Antibody Fv variants against a Geobacillus YgaB-like protein

The target is a YgaB-like family protein from Geobacillus: MAMEHAWTNVGDEALFLQQEMERCEEITRQLDELEREAPTAALREEVRQMKREVEAIRRAFLGQMAPGV

The starting Fv, with its heavy chain (HC) and light chain (LC) each numbered sequentially: VH: EVQLVESGGGLVQPGGSLRLSCAASGFTLGLYFMNWVRQAPGKGLEWVGQIFKVRKYETTHYAESVKGRFTISRDDSKNSLYLQMNSLKTEDTAVYYCARFKFPSYSFDYWGQGTTVTVSS VL: DIVMTQTPLSLSVTPGQPASISCKSSQSVTLGGGKSLLNWVLQKPGQSPQRLIYEASKRASGVPDRFSGSGSGTDFTLKISRVEAEDVGVYYCMQAFIPSTFGQGTKLEIK

Modelled complex:
């Protein structure tokens, strides 16, 4: 998991992007579990919306990692 | 309707402590990166810190000027964010805002009205 | 910390005229794919800050199209094509890495 120092020192962009993608994946795993545990339909929909937003970020970063990786 | 309402500000002596609250409505606070930002009288904005926690994923970050003295926490059952301020200094005098961080845009999309902290003898 | 430097610190503008604010960062805030973690925030007199521009050039909901942001890397600009009385306030640029940091602010006044 990326530490605070890696974020405050944006000297290696590829490392930053990789760490943000890993962050998105971990958050998505936690949101998947929260969706299953959610007691109300309203909370489940809010969680689904957040999952879509996190996935949109992940896709954007993946496109920034350069073609052919 | 998304709303953020800060409270708990007041007058306190140097070395004292104060706890600020931020009540959220219209969204589930625990799904967002929540921040404290302050503004000293006649000065600009200064980021204070951030908290995010969903289940087992948890991060908390602080500005160097407040590390070790301030603690951000939240109570999901009350949909509320807190700032515990200890060892207060006169330079901590400011209006304190809570702000919601929008992850896809990396921006603060909603701000509260602020609560005023005055640290003075 | 990334230092954000705004110029000018104060503007006095006749209604209907353009305004331009520069923001420079001490290191790049633009990712390799072109996404800039650069925001503009407006604080109107007596009010809380509000989001104006995100990702350097994207207008927040409800922000008129007379506001535009541009730039990349370390150099960013906010432009108002025709200043209106409701635009008075202090404009801050802000970078969204951790720790997030703000420029000093630019006070916009009507002449």
């Amino acid at each position: 998991m990326a530490m605070e120092h890696a974020w405050t020192n944006v000297g290696d962009e590829a490392l930053f992007l990789q760490q943000e993608m890993e962050r998105c994946e971990e958050i998505t795993r936690q949101l998947d579990e929260l969706e299953r545990e959610a007691p109300t339909a309203a909370l489940r929909e809010e969680v689904r919306q957040m999952k879509r937003e996190v996935e949109a970020i992940r896709r954007a970063f993946l496109g920034q990692m350069a073609p052919g990786v | 309707e998304v709303q953020l309402v800060e409270s708990g500000g007041g007058l306190v002596q140097p070395g004292g402590s104060l706890r600020l609250s931020c009540a959220a409505s219209g969204f589930t606070l625990g799904l967002y990166f929540m921040n404290w930002v302050r503004q000293a009288p006649g000065k600009g904005l200064e980021w204070v810190g951030q908290i995010f926690k969903v289940r087992k994923y948890e991060t908390t970050h602080y500005a160097e000027s407040v590390k070790g003295r301030f603690t951000i926490s939240r109570d999901d059952s009350k949909n509320s964010l807190y700032l515990q301020m200890n060892s207060l200094k006169t330079e901590d005098t400011a209006v304190y805002y809570c702000a919601r961080f929008k992850f896809p845009s990396y921006s603060f999309d909603y701000w509260g009205q602020g609560t005023t902290v005055t640290v003075s003898s | 910390d990334i230092v954000m430097t705004q110029t000018p610190l104060s503007l006095s503008v006749t209604p209907g005229q353009p305004a331009s604010i520069s923001c420079k960062s001490s290191q790049s805030v633009t990712l390799g794919g072109g996404k800039s973690l650069l925001n503009w925030v407006l604080q109107k007199p007596g009010q809380s800050p509000q989001r104006l521009i995100y990702e350097a050039s994207k207008r927040a909901s409800g922000v008129p199209d007379r506001f535009s942001g541009s730039g990349s890397g370390t150099d960013f600009t906010l432009k108002i094509s025709r200043v209106e009385a409701e635009d008075v306030g202090v404009y801050y640029c802000m970078q969204a890495f951790i720790p997030s940091t703000f420029g000093q602010g630019t006070k916009l006044e009507i002449k």

Nothing here is measured in a lab: all structures and outcomes are computed predictions.

Round 1. Introduced into the starting design, the initial reference, HC Tyr57Arg severely compromises predicted affinity. The tyrosine lies against target Arg23, Glu26 and Ile27 and hydrogen-bonds to Arg23, whereas the variant cannot be placed reliably. Arginine probably suffers both from lacking the ring and from bringing a positive charge near target Arg23. The reference stands.

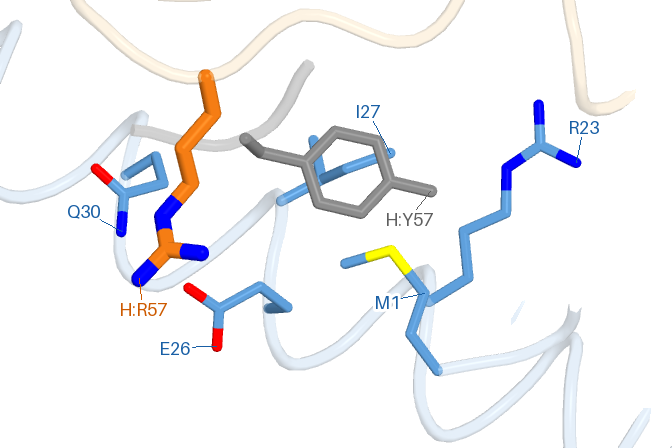
HC Tyr57Arg laid onto the reference pose, with the old side chain gray, the new one orange, and target Arg23, Glu26 and Ile27 blue. These views use one predicted model apiece and draw its polar contacts as dashes; only those that persist from model to model count as bonds in the text.

Round 2. The prediction is that HC Lys102Tyr leaves binding about unchanged. A salt bridge to target Glu53 gives way to packing against target Met50, and the two may roughly offset each other. The lysine stays.

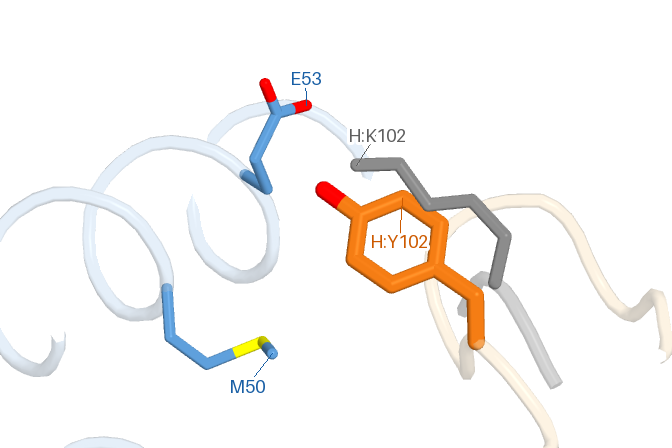
HC Lys102Tyr with target Met50 and Glu53.

Round 3. For HC Phe103Ile/LC Phe97Tyr, the computed effect is strongly unfavorable for binding. In the reference, HC Phe103 covers target Cys24, Val54 and Ile57, and LC Phe97 meets target Phe16. The variant has no dependable bound structure. A shorter, branched side chain and an added hydroxyl could each suit these nonpolar surfaces poorly, but their effects cannot be separated. Neither is kept.

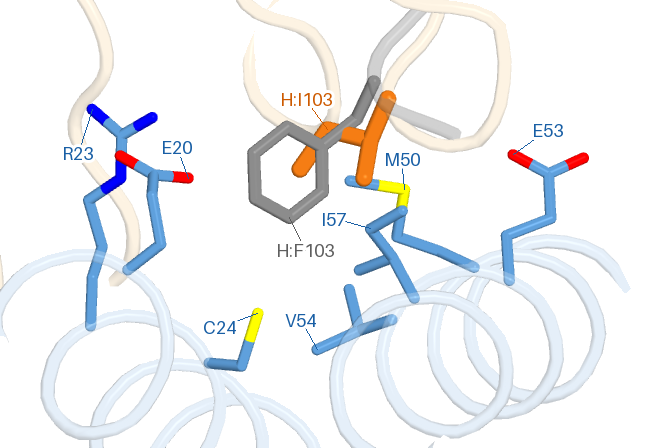
HC Phe103Ile with target Cys24, Val54 and Ile57 among its neighbors.

Round 4. The HC Thr28Arg mutant looks like a large step backward in modelled binding. Threonine rests on target Leu43 and hydrogen-bonds to target Glu46 through both side chain and backbone. With arginine the pose is uncertain, suggesting that a compact hydrogen-bonding fit matters more than a charge opposite to the glutamate. The change is dropped.

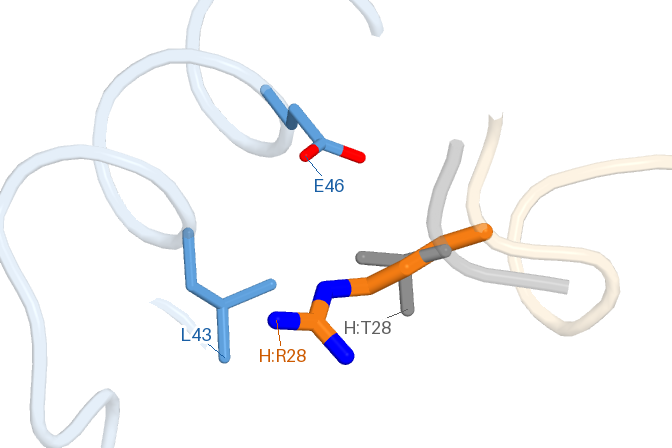
HC Thr28Arg beside target Leu43 and Glu46.

Round 5. Summed up briefly, HC Leu31Tyr/LC Leu31Gly is predicted to be far worse. The HC leucine contacts target Glu46 and Val47, and the LC leucine contacts target Glu13, Phe16 and Phe61. No convincing complex emerges for the variant. Tyrosine may crowd the first site, glycine may leave the second bare, or both. The leucines remain.

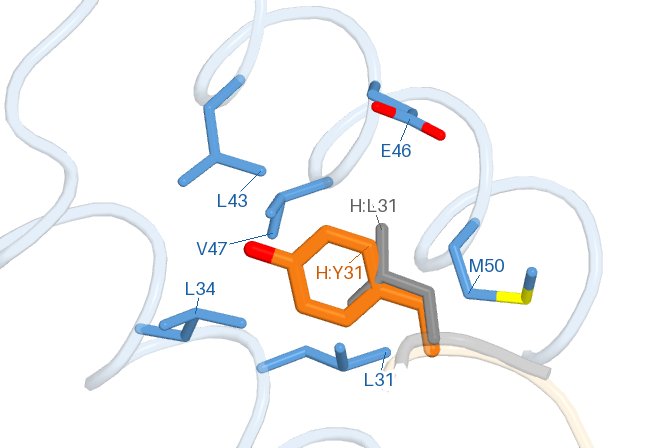
HC Leu31Tyr laid onto the reference pose, near target Leu43, Glu46 and Val47.

Round 6. Placed in the binder, HC Val54Pro gives a much lower expected affinity. Valine touches target Gln30, while the proline variant has no clear binding position. Proline restricts the backbone and might distort CDR-H2, whose next residues also engage that glutamine. The reference is unchanged.

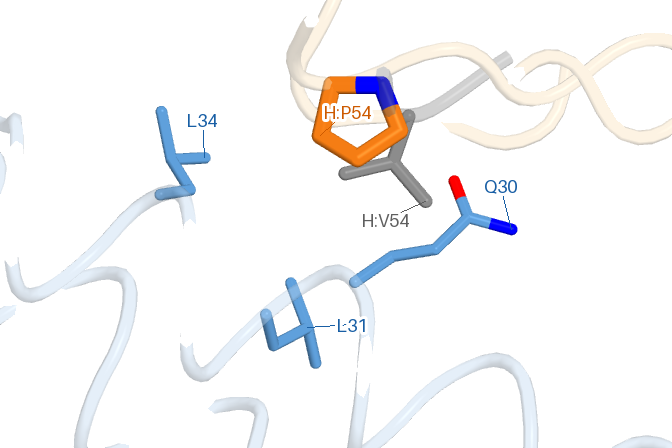
HC Val54Pro with target Gln30, Leu31 and Leu34.

Round 7. The expectation is that HC Tyr32Trp leaves binding much as it was. Either ring lies against target Met50, so there appears to be room for the larger one, although the salt bridge from HC Lys102 to target Glu53 disappears. The tyrosine is retained.

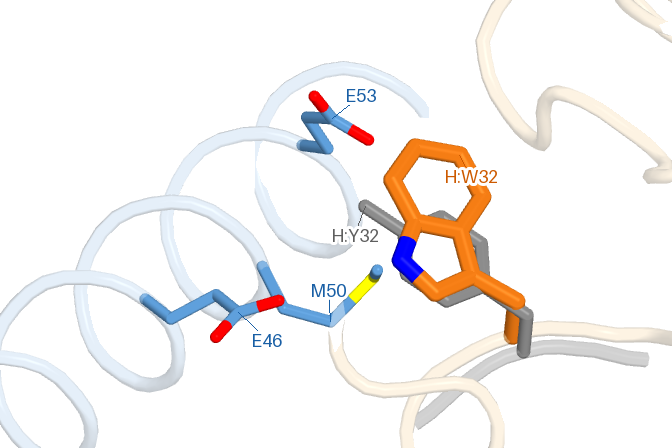
HC Tyr32Trp near target Glu46, Met50 and Glu53.

Round 8. For HC Leu31Gly/Tyr32Ser, the predicted effect on binding is highly unfavorable. These CDR-H1 neighbors together cover target Glu46, Val47 and Met50, and shrinking both leaves the complex poorly defined. Lost hydrophobic surface is the likely cause, though each change's share is unknown. Both are discarded.

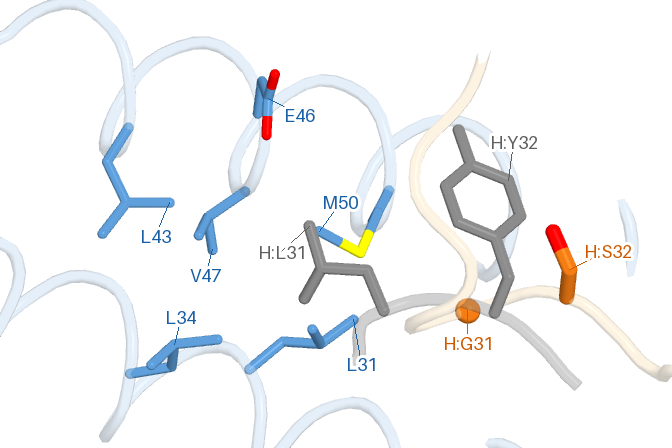
HC Leu31Gly/Tyr32Ser with target Glu46, Val47 and Met50.

Round 9. The HC Arg55Gly mutant looks like a step backward in computed binding. Arginine stretches along target Gln30, Glu33 and Leu34, with a hydrogen bond to Gln30 and a salt bridge to target Glu37. Glycine only grazes the glutamine. New backbone hydrogen bonds from LC Gly33, Gly34 and Lys35 to target Gln64 apparently do not compensate, and the arginine stays.

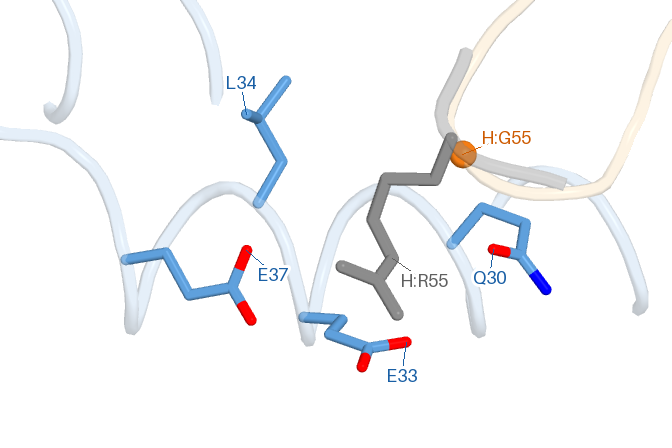
HC Arg55Gly alongside target Gln30, Glu33, Leu34 and Glu37.

Round 10. In a word, the prediction for LC Gly32Ile/Phe97Ile is worse. LC Ile32 keeps the backbone hydrogen bond to target Glu13 and adds packing there, and LC Ile97 still reaches target Phe16. Elsewhere, HC Tyr57 stops packing against target Arg23. These contacts do not clearly explain the decline or assign it to either change. Neither goes forward.

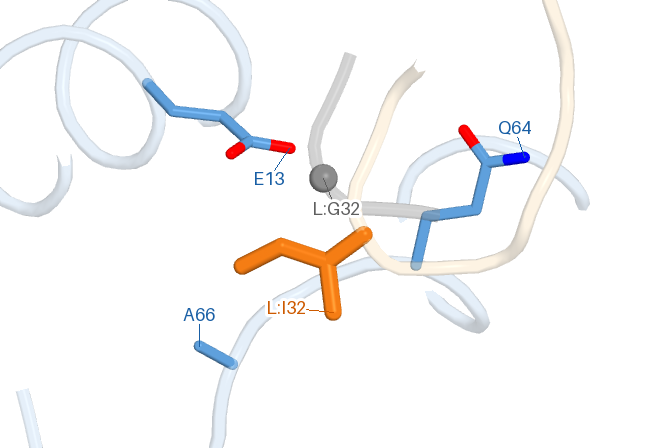
LC Gly32Ile with target Glu13, Gln64 and Ala66.

Round 11. Introduced into the binder, LC Leu37Phe improves predicted affinity. Leucine makes no consistent contact with the target, but phenylalanine reaches target Phe61, and LC Lys35 now leans on target Ile57. The larger ring plausibly fills a gap beside this hydrophobic stretch of helix. This variant becomes the reference.

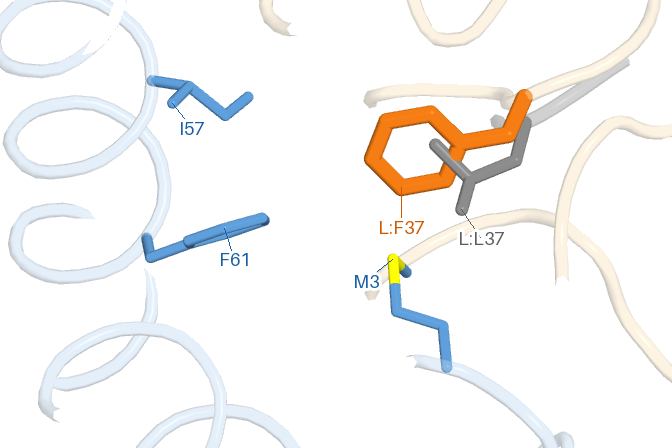
LC Leu37Phe with target Met3, Ile57 and Phe61.

Round 12. The prediction is that HC Leu31Asn greatly weakens binding. Leucine sits against target Glu46 and Val47, and without it no trustworthy pose is found. Asparagine is similar in size but polar, which points to a need for nonpolar surface here. The change is set aside.

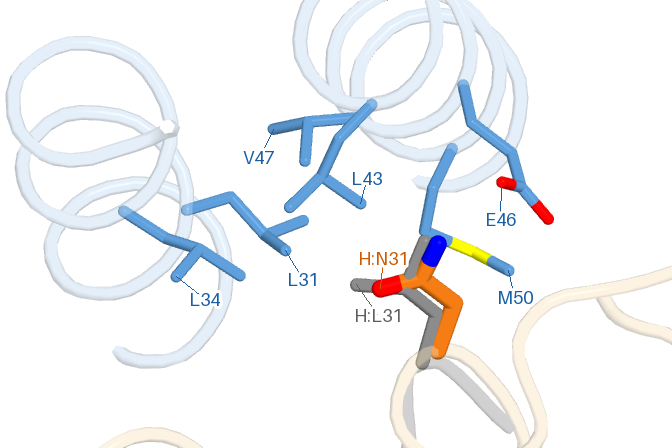
HC Leu31Asn laid onto the reference pose, near target Leu43, Glu46 and Val47.

Round 13. For HC Arg55Leu, the computed effect is about neutral for binding. Leucine preserves the packing along target Gln30, Glu33 and Leu34 without the hydrogen bond or salt bridge, and LC Phe37 gains contact with target Ile57. Together with the glycine result, this suggests that covering the helix matters more than charge. The reference keeps arginine.

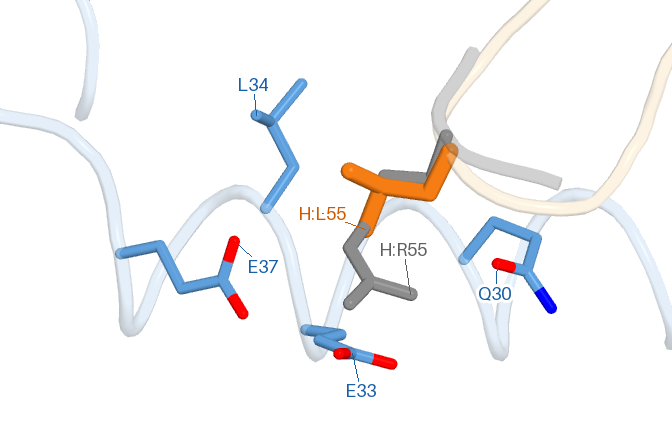
HC Arg55Leu alongside target Gln30, Glu33, Leu34 and Glu37.

Round 14. The LC Lys35Tyr mutant looks like an improvement in modelled binding. Tyrosine holds the contact with target Ile57 and extends to target Ala60, although HC Phe103 loses touch with target Cys24. A flat ring probably suits this nonpolar patch better than a flexible, charged chain. The change joins LC Leu37Phe in the reference.

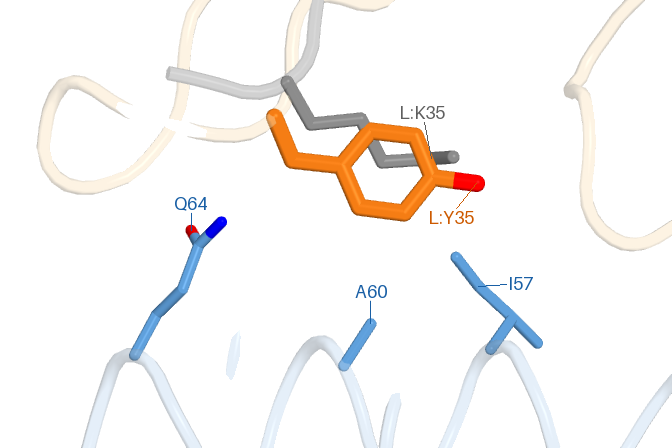
LC Lys35Tyr with target Ile57, Ala60 and Gln64.

Round 15. In a word, HC Tyr32Arg/Pro104Ala is predicted to be better. Arginine maintains the packing against target Met50 and adds a salt bridge to target Glu53. Alanine still touches that glutamate but gives up proline's contacts with target Ala56 and Ile57. Meanwhile, HC Phe52 reaches target Met50, and HC Phe103 reaches target Arg23 and Cys24. The new charge pair, a less constrained CDR-H3, or both may be responsible. The pair enters the reference.

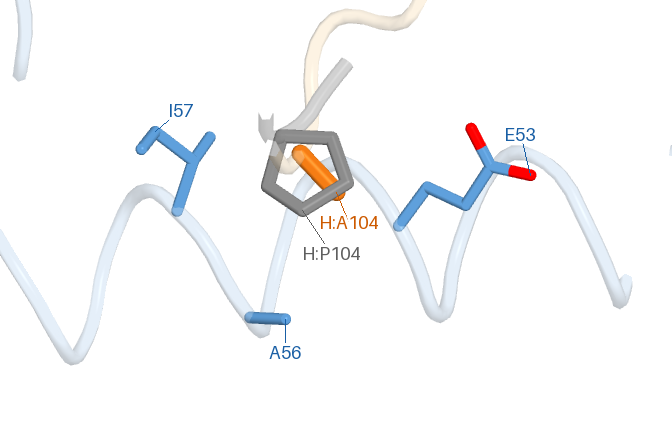
HC Pro104Ala with target Glu53, Ala56 and Ile57.

Round 16. Placed in the binder, HC Ala104Phe/Tyr106Trp compromises expected affinity. HC Phe104 contacts target Ala56 instead of Glu53. HC Trp106 still covers target Ile57 and Phe61, but lacks tyrosine's hydrogen bond to target Glu20 and contact with target Met3. HC Phe52 parts from target Met50 and HC Phe103 from target Arg23, while HC His61 gains packing and a hydrogen bond with target Glu4. Extra bulk at either position may shift the fit. Neither change is kept.

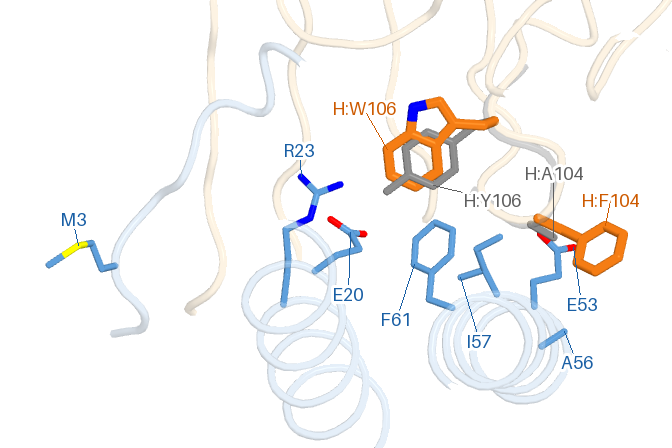
HC Ala104Phe/Tyr106Trp with target Glu20, Glu53, Ala56, Ile57 and Phe61.

The best design is that of round 15, carrying HC Tyr32Arg/Pro104Ala and LC Lys35Tyr/Leu37Phe. It has a confidently modelled interface and is predicted to bind far better than the start: VH: EVQLVESGGGLVQPGGSLRLSCAASGFTLGLRFMNWVRQAPGKGLEWVGQIFKVRKYETTHYAESVKGRFTISRDDSKNSLYLQMNSLKTEDTAVYYCARFKFASYSFDYWGQGTTVTVSS VL: DIVMTQTPLSLSVTPGQPASISCKSSQSVTLGGGYSFLNWVLQKPGQSPQRLIYEASKRASGVPDRFSGSGSGTDFTLKISRVEAEDVGVYYCMQAFIPSTFGQGTKLEIK

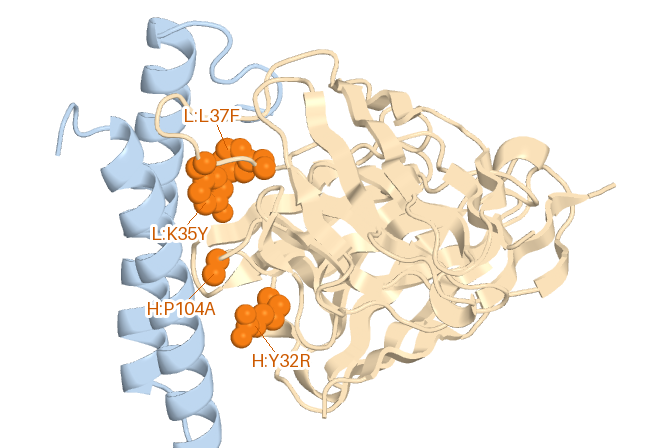
The final complex, with the target pale blue, the binder pale orange, and side chains that differ from the start as orange spheres.

The predictions favor broad nonpolar coverage of the target's helices, supported by well-placed polar contacts. Single changes argue for compact, hydrogen-bonding HC Thr28 at target Glu46, aliphatic HC Leu31 at target Val47, and aromatic HC Tyr57 at target Arg23 and Ile27. HC position 55 appears to need enough side chain to lie along the helix, whether arginine or leucine. Rings at LC positions 35 and 37 are favored over target Ile57, Ala60 and Phe61.

With evidence only from paired changes, the predictions also favor HC Arg32 with a small HC Ala104 near target Glu53, and keeping HC Phe103, HC Tyr106, LC Leu31 and LC Phe97. They disfavor arginine at HC 28 or 57, asparagine at HC 31, proline at HC 54, glycine at HC 55, and enlarging HC 104 and 106 together.